Side-chain replacements in a minibinder against [Ribosomal protein bS18]-alanine N-acetyltransferase

A phenylalanine in a loop, preceded by a proline and a leucine, marks the site on [Ribosomal protein bS18]-alanine N-acetyltransferase considered here. Beside this nonpolar patch run strands bearing glutamates and arginines. All structures and binding outcomes below come from computational prediction, and none from measurement.

Target sequence: MIRQLSIADSAELQALEAQANSGIGLPHLRNALADANSQVIGYWQQEPLIGYAMVARLPFEAELQAIGVLPQEQGQRVGYKLLSEVVACARQWQSERLLLEVRVSNQRAIKLYRHYGFHEDGRRRNYYPAAQGGAGREDALLMSLLL

Starting binder, a helical protein of 94 residues: DEEDEQLAELIVRLWDAYLKRSEAFRERAKRMAEEADERGEEAPEDPFEIYEALEDRDLDEIDDEDLIIALIQLRRVFHSSPRRRRALLEVQRR

A model of the two together, with the target as the first chain:
């Protein structure tokens, strides 16, 4: 089952993100549930919530801000189904492009986005803190999908 | 950054003016943006010049061509800059 989340889903969503570790901050995730310019989309396989995606509406464009799937559910096309719903949302908003940033080391996500048809727009050096308390910073890959 | 916030405030105002125009205007704006992309037009070197030209204008009353040109240019500024998109998200929440 896929549906838009609301404030009532906040506890379940935060529990999911603690396991999925998409990189989004919990305050940002909570704010999105109440933001008129955002949608948070959930994926249930019966119970519990096993995946989510967060998309924001910008002038002319949309931005995928997070996509998170329980580790044990990865590889079952949950990410692809969530991304399809994000694209549907952006098209309903009449967005011209769907934008995202992703860690250059996140090869699973990059492969998903390329398979879906996203193109690379550029790269930002040292955009992300190092993962899991490592030293230094990590580049972001900038990608977009023409809608 | 103060410039990023000012640019973000401007594109929100431009978007509001865009949405208030007719459907015919919006279709023309989209076509002009596609043509600019086909010509390989890039983001302006100093986007703050757009802000300075428009900050005091009534955007509901400016010429359609001026509005379209500003929208095309400023969209590229935000498309190419995640930092500026973060400022834009913050401005939209206010």
């Amino acid at each position: 089952m896929i549906r838009q989340l609301s404030i009532a889903d906040s506890a379940e969503l935060q529990a999911l993100e603690a396991q999925a570790n998409s990189g989004i901050g919990l305050p940002h995730l909570r704010n999105a549930l109440a933001d008129a310019n955002s949608q948070v989309i959930g994926y249930w396989q019966q119970e519990p919530l096993i995946g989510y995606a967060m998309v924001a509406r910008l002038p002319f464009e949309a931005e995928l801000q997070a996509i998170g799937v329980l580790p044990q559910e990865q590889g079952q096309r949950v990410g692809y189904k969530l991304l399809s719903e994000v694209v549907a949302c952006a098209r309903q908003w009449q967005s011209e492009r769907l934008l995202l940033e992703v860690r250059v080391s996140n090869q699973r996500a990059i492969k998903l986005y390329r398979h879906y048809g996203f193109h690379e727009d550029g790269r930002r050096r040292n955009y992300y803190p190092a993962a899991q308390g490592g030293a230094g910073r990590e580049d972001a890959l900038l990608m977009s999908l023409l809608l | 950054d103060e410039e990023d916030e000012q640019l973000a405030e401007l594109i929100v105002r431009l978007w509001d003016a865009y949405l208030k125009r007719s459907e015919a205007f919006r279709e023309r704006a989209k076509r002009m943006a596609e043509e600019a992309d086909e010509r390989g037009e890039e983001a302006p070197e100093d986007p703050f010049e757009i802000y300075e030209a428009l900050e005091d204008r009534d955007l509901d009353e400016i010429d359609d061509e001026d509005l379209i040109i500003a929208l095309i240019q400023l969209r590229r500024v935000f498309h190419s800059s995640p930092r500026r998109r973060r400022a834009l998200l913050e401005v939209q929440r206010r």

In the starting model, binder helix 1 (I11, W15, Y18) and helix 4 (L71, R75) gather around target P59 and F60. Binder helix 5 covers target L58 and presents R85 and R86 to target E63 and E101. Each variant is made from, and compared with, the baseline, meaning the best design so far. Replacements always refer to the binder.

1. R85->I, in helix 5, is computed to be unfavorable. The arginine lies against target L58 and L99 and forms salt bridges with E63 and E101. Isoleucine keeps no lasting contact, and the binder shifts on the target. A short, branched hydrocarbon probably lacks both the reach and the charge that suit this spot.

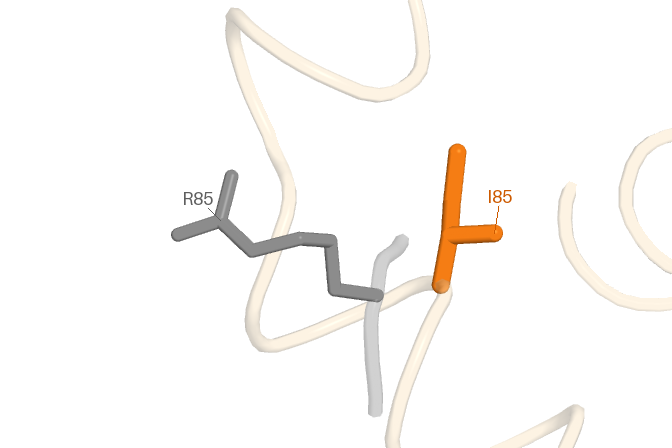
R85->I with the old binder overlaid on the new pose, old side chain gray and new orange; target residues, blue in close-ups, are too distant to appear here. Each close-up shows one of several predicted models, with close polar atoms joined by dashes; the text goes by what most predictions agree on, which may be fewer bonds.

2. I11->F, in helix 1, is predicted to stabilize the complex. Isoleucine touches only target P59, whereas phenylalanine reaches F60 as well. The ring plausibly buries more of the nonpolar loop, and the gain comes despite loss of the salt bridge from binder D37 to target R97. This variant becomes the baseline.

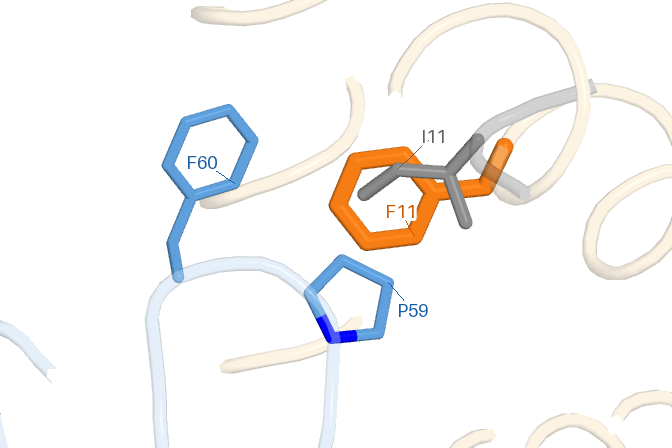
I11->F beside target P59 and F60.

3. For Y18->F + Q92->R, the predicted effect is strongly negative. In helix 1, residue 18 loses its hold on target F60. In helix 5, the arginine keeps glutamine's hydrogen bond to the target R57 backbone and adds contact with N37 and L58. The binder shifts, bringing its R85 near the like-charged target R97. Either replacement could be responsible.

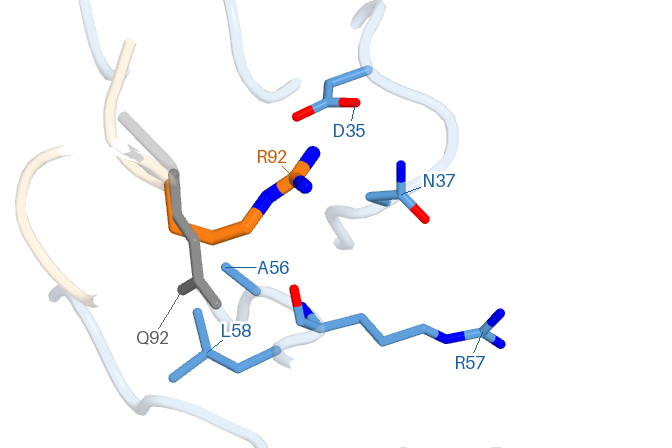
Q92->R with target D35, N37, A56, R57 and L58, the old binder overlaid on the new pose.

4. L71->F + R85->V is expected to give a much weaker binder. In the baseline, L71 of helix 4 rests on target F60, while binder R85 lies across target L58 and L99 and pairs with E63. The variant cannot be placed reliably, so its contacts are unknown. Valine presumably shares the shortcomings of isoleucine, although the added ring may also contribute.

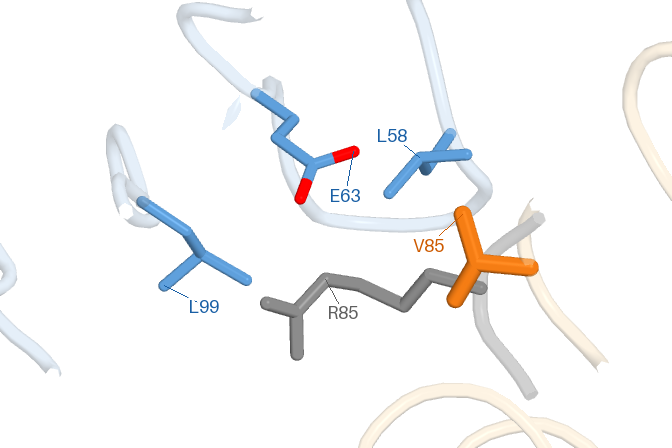
R85->V with target L58, E63 and L99.

5. F11->I + R75->M is computed to be highly unfavorable. The restored isoleucine only grazes target P59. In helix 4, methionine meets target P59, giving up arginine's contact with F60 and salt bridge to E96. Binder W15 also parts from target F60. Variant 2 suggests that removing the ring explains some of the cost, leaving methionine's share uncertain.

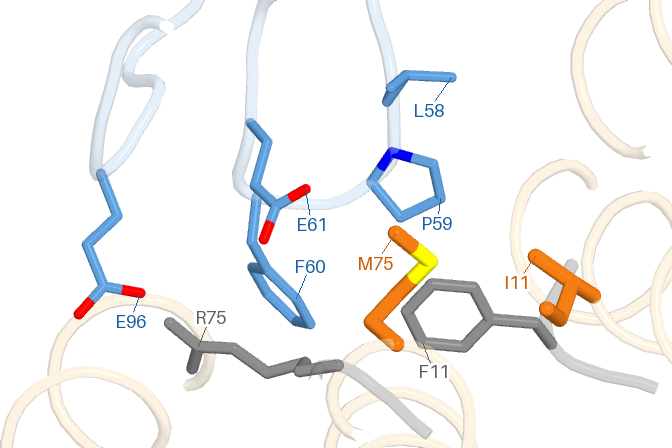
F11->I + R75->M with target L58, P59, F60, E61 and E96.

6. R75->M + Q92->Y is predicted to destabilize the complex greatly. Methionine cannot reproduce the salt bridge to target E96, and a bulky ring replaces the glutamine that bonds to the target R57 backbone. Both are plausible liabilities, but no dependable bound arrangement emerges to show what either does.

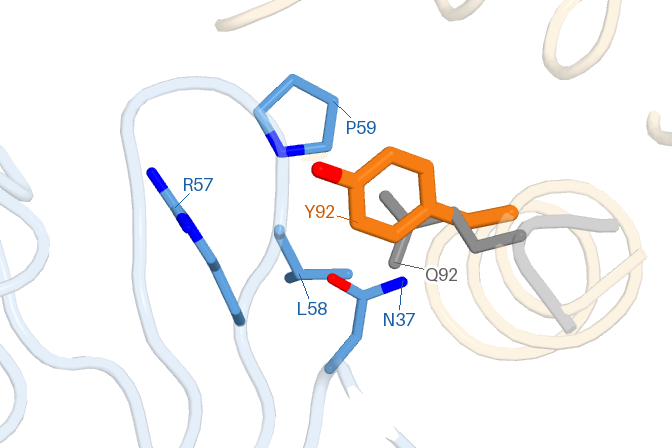
Q92->Y near target N37, R57, L58 and P59.

7. The predicted effect of R85->E + R86->T is sharply negative. These helix 5 arginines pair with target E63 and E101, respectively, in the baseline. The variant's position on the target is uncertain, but removing positive charge and offering a carboxylate to an acidic patch would be likely to turn attraction into repulsion.

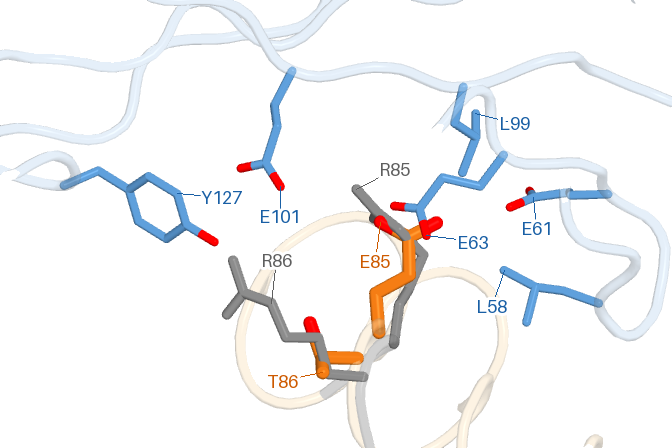
R85->E + R86->T overlaid on the earlier pose, with target L58, E61, E63, L99, E101 and Y127.

8. With S80->D + L89->K, the design is expected to be a far weaker binder. Serine, at the end of helix 4, brushes target R124 and L142, while aspartate finds no stable partner. In helix 5, lysine trades leucine's contact with target L58 for salt bridges to E63 and E101. Meanwhile, binder R86 loses target E101, and binder R85 comes off target L58 and L99. The new ion pairs may simply compete with existing ones while costing nonpolar contact.

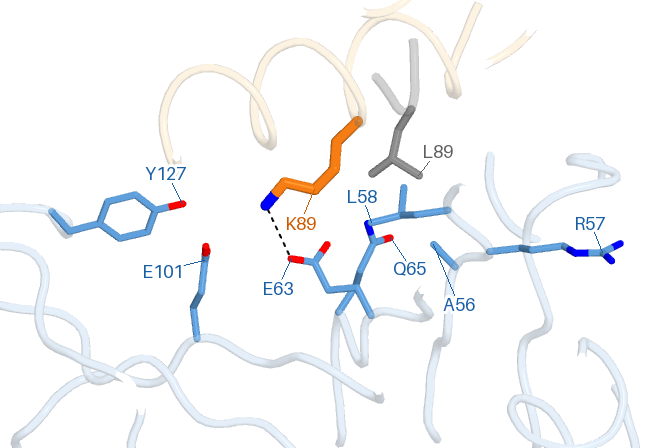
L89->K amid target residues including L58, E63, Q65 and E101.

9. S81->T + L89->F is computed to be very unfavorable. Binder residue 81, in a loop, only skims target R124 in either form. Phenylalanine lies against target A56 and Q65 instead of L58. Binder R85 also loses target L58, and binder H79 its packing with target R97. As in variant 8, uncovering L58 is a possible cause, though neither variant isolates position 89.

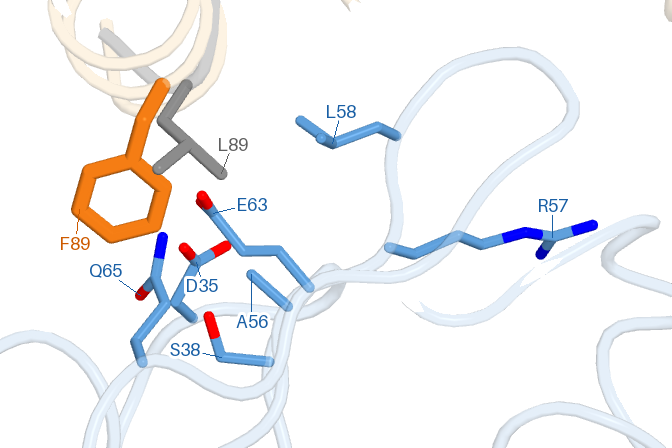
L89->F with target residues including A56, L58, E63 and Q65.

10. F11->N + R85->L is predicted to be severely destabilizing. A small polar amide replaces the ring on target P59 and F60, and leucine has no charge to offer target E63. The model settles on no trustworthy placement, perhaps because both the nonpolar and the acidic patch lose a partner.

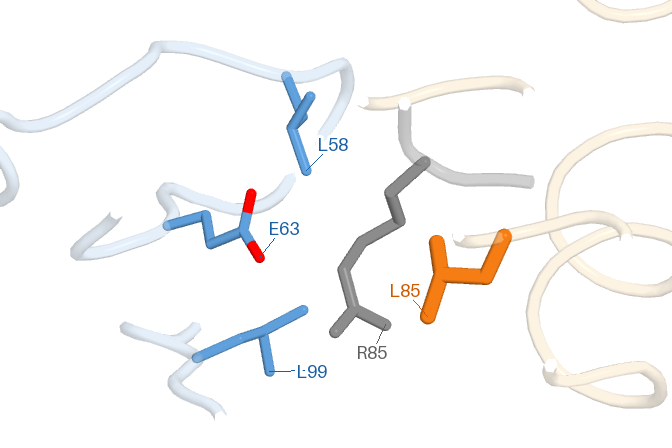
R85->L beside target L58, E63 and L99.

11. H79->N + R85->H has a large negative predicted effect. In the baseline, H79 of helix 4 leans on target R97 and hydrogen-bonds to D121. Asparagine lacks its ring, while histidine at binder position 85 is shorter than arginine and mostly neutral. These differences may matter, but the modelled complex is too uncertain to assign new contacts.

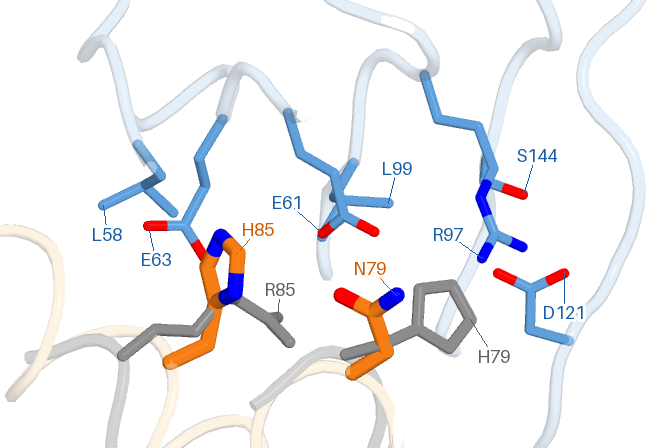
H79->N + R85->H overlaid on the earlier pose, with target residues including E63, R97, L99 and D121.

12. R85->M is computed to be strongly unfavorable. Methionine is long and flexible, and in principle could cover target L58 and L99 as arginine's stem does, yet the binder has no well-defined position. Together with variant 1, this single replacement suggests that hydrophobic bulk is insufficient without the charged tip that engages the target glutamates.

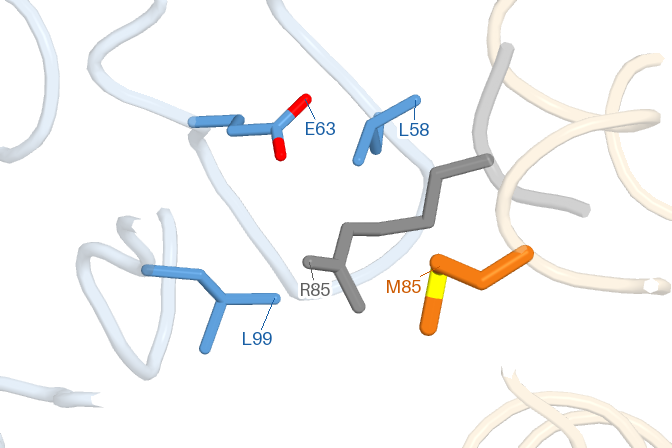
R85->M with target L58, E63 and L99.

13. For Y18->T + L71->E, the predicted effect is roughly neutral. Both new side chains still touch target F60. Elsewhere, binder K30 meets target E96, and binder D37 regains its salt bridge to target R97. These positions may tolerate polar groups, or gains may offset losses. The baseline is unchanged.

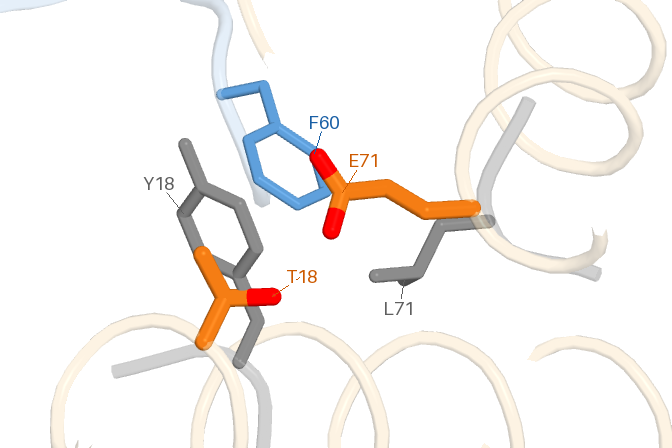
Y18->T + L71->E around target F60.

14. W15->F + S80->R is expected to give a stronger binder. In helix 1, the smaller ring keeps target P59 and F60 but gives up L58. At the end of helix 4, serine's glancing contact gives way to a backbone hydrogen bond with target R124, and binder D37 again pairs with target R97. A closer fit at the loop or firmer anchoring of helix 4 could explain the gain. Both replacements pass into the new baseline.

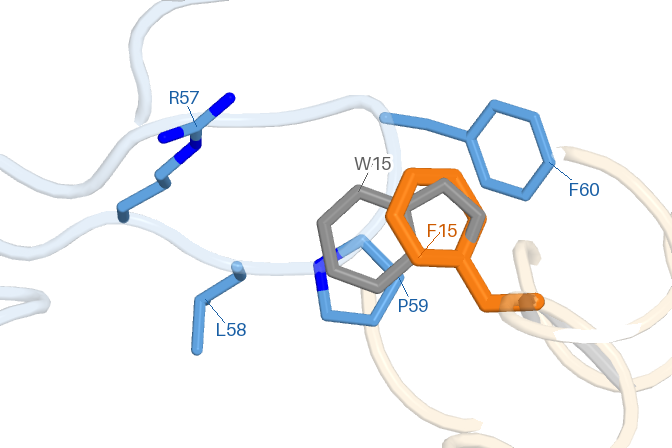
W15->F beside target R57, L58, P59 and F60.

15. Y18->V is predicted to destabilize the complex. Valine still touches target F60. Binder H79 loses a hydrogen bond to target E61, but binder R75 gains a salt bridge to it, and other packing appears. The contacts do not clearly explain the result, and size alone seems insufficient, since threonine is tolerated in variant 13.

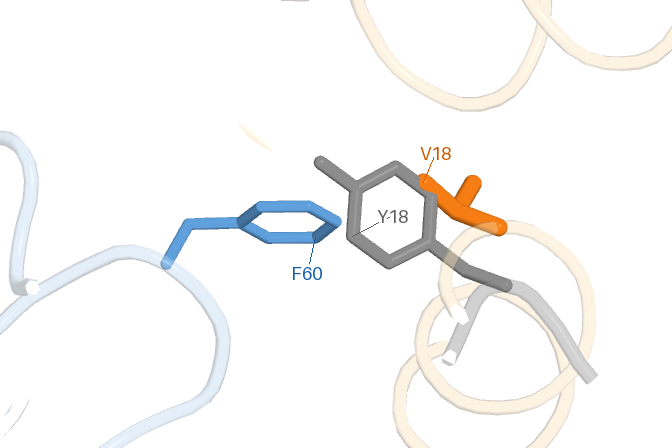
Y18->V next to target F60.

16. R75->W is computed to be markedly unfavorable. Tryptophan keeps contact with target F60 and both touches and hydrogen-bonds to E61, but forfeits the salt bridge to E96. Binder D37, H79 and R80 also lose their polar links to target R97, D121 and R124, respectively. The rigid, uncharged ring appears to gain local contact at the expense of the surrounding network.

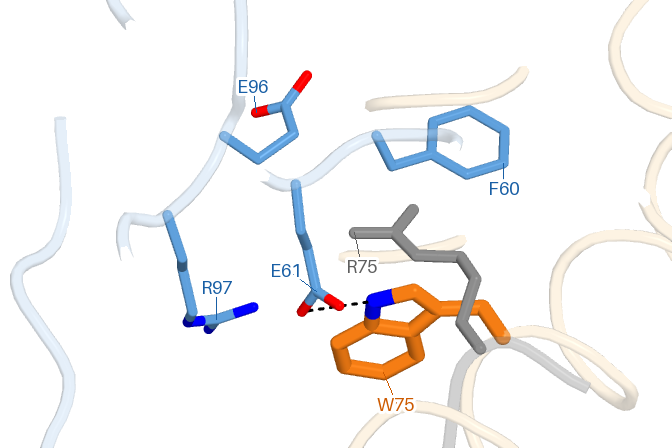
R75->W with target F60, E61, E96 and R97.

The best design is variant 14, which carries I11->F + W15->F + S80->R. It is expected to be a much stronger binder than the starting design, and its interface is modelled with confidence.

Final sequence: DEEDEQLAELFVRLFDAYLKRSEAFRERAKRMAEEADERGEEAPEDPFEIYEALEDRDLDEIDDEDLIIALIQLRRVFHRSPRRRRALLEVQRR

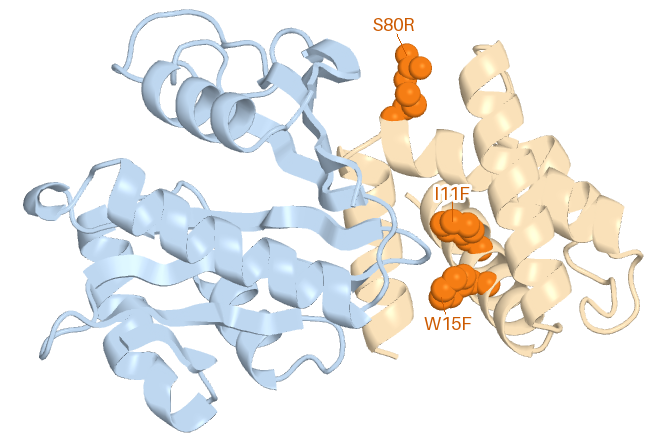
The final complex, with the target pale blue, the binder pale orange and the side chains that differ from the start as orange spheres.

The predictions favor a binder that covers the target's L58, P59 and F60 with nonpolar side chains and matches the charges around them. On the binder, phenylalanine is preferred to isoleucine at 11, and F15 is favored in combination with R80. L88 and L89 cover target L58. Arginine suits position 85, where it spans target L58 and L99 and pairs with E63 and E101, and position 75, where it joins target F60 and E96. Binder D37, H79, Q92 and R93 supply further polar links, although none is tested alone.

The predictions disfavor uncharged replacements at binder position 85, tryptophan at 75 and valine at 18. On the weaker evidence of paired replacements, they also discourage an acid at 85, methionine at 75, and lysine or phenylalanine at 89. Against this target, an added salt bridge or larger ring is best judged by what happens to the contacts around it.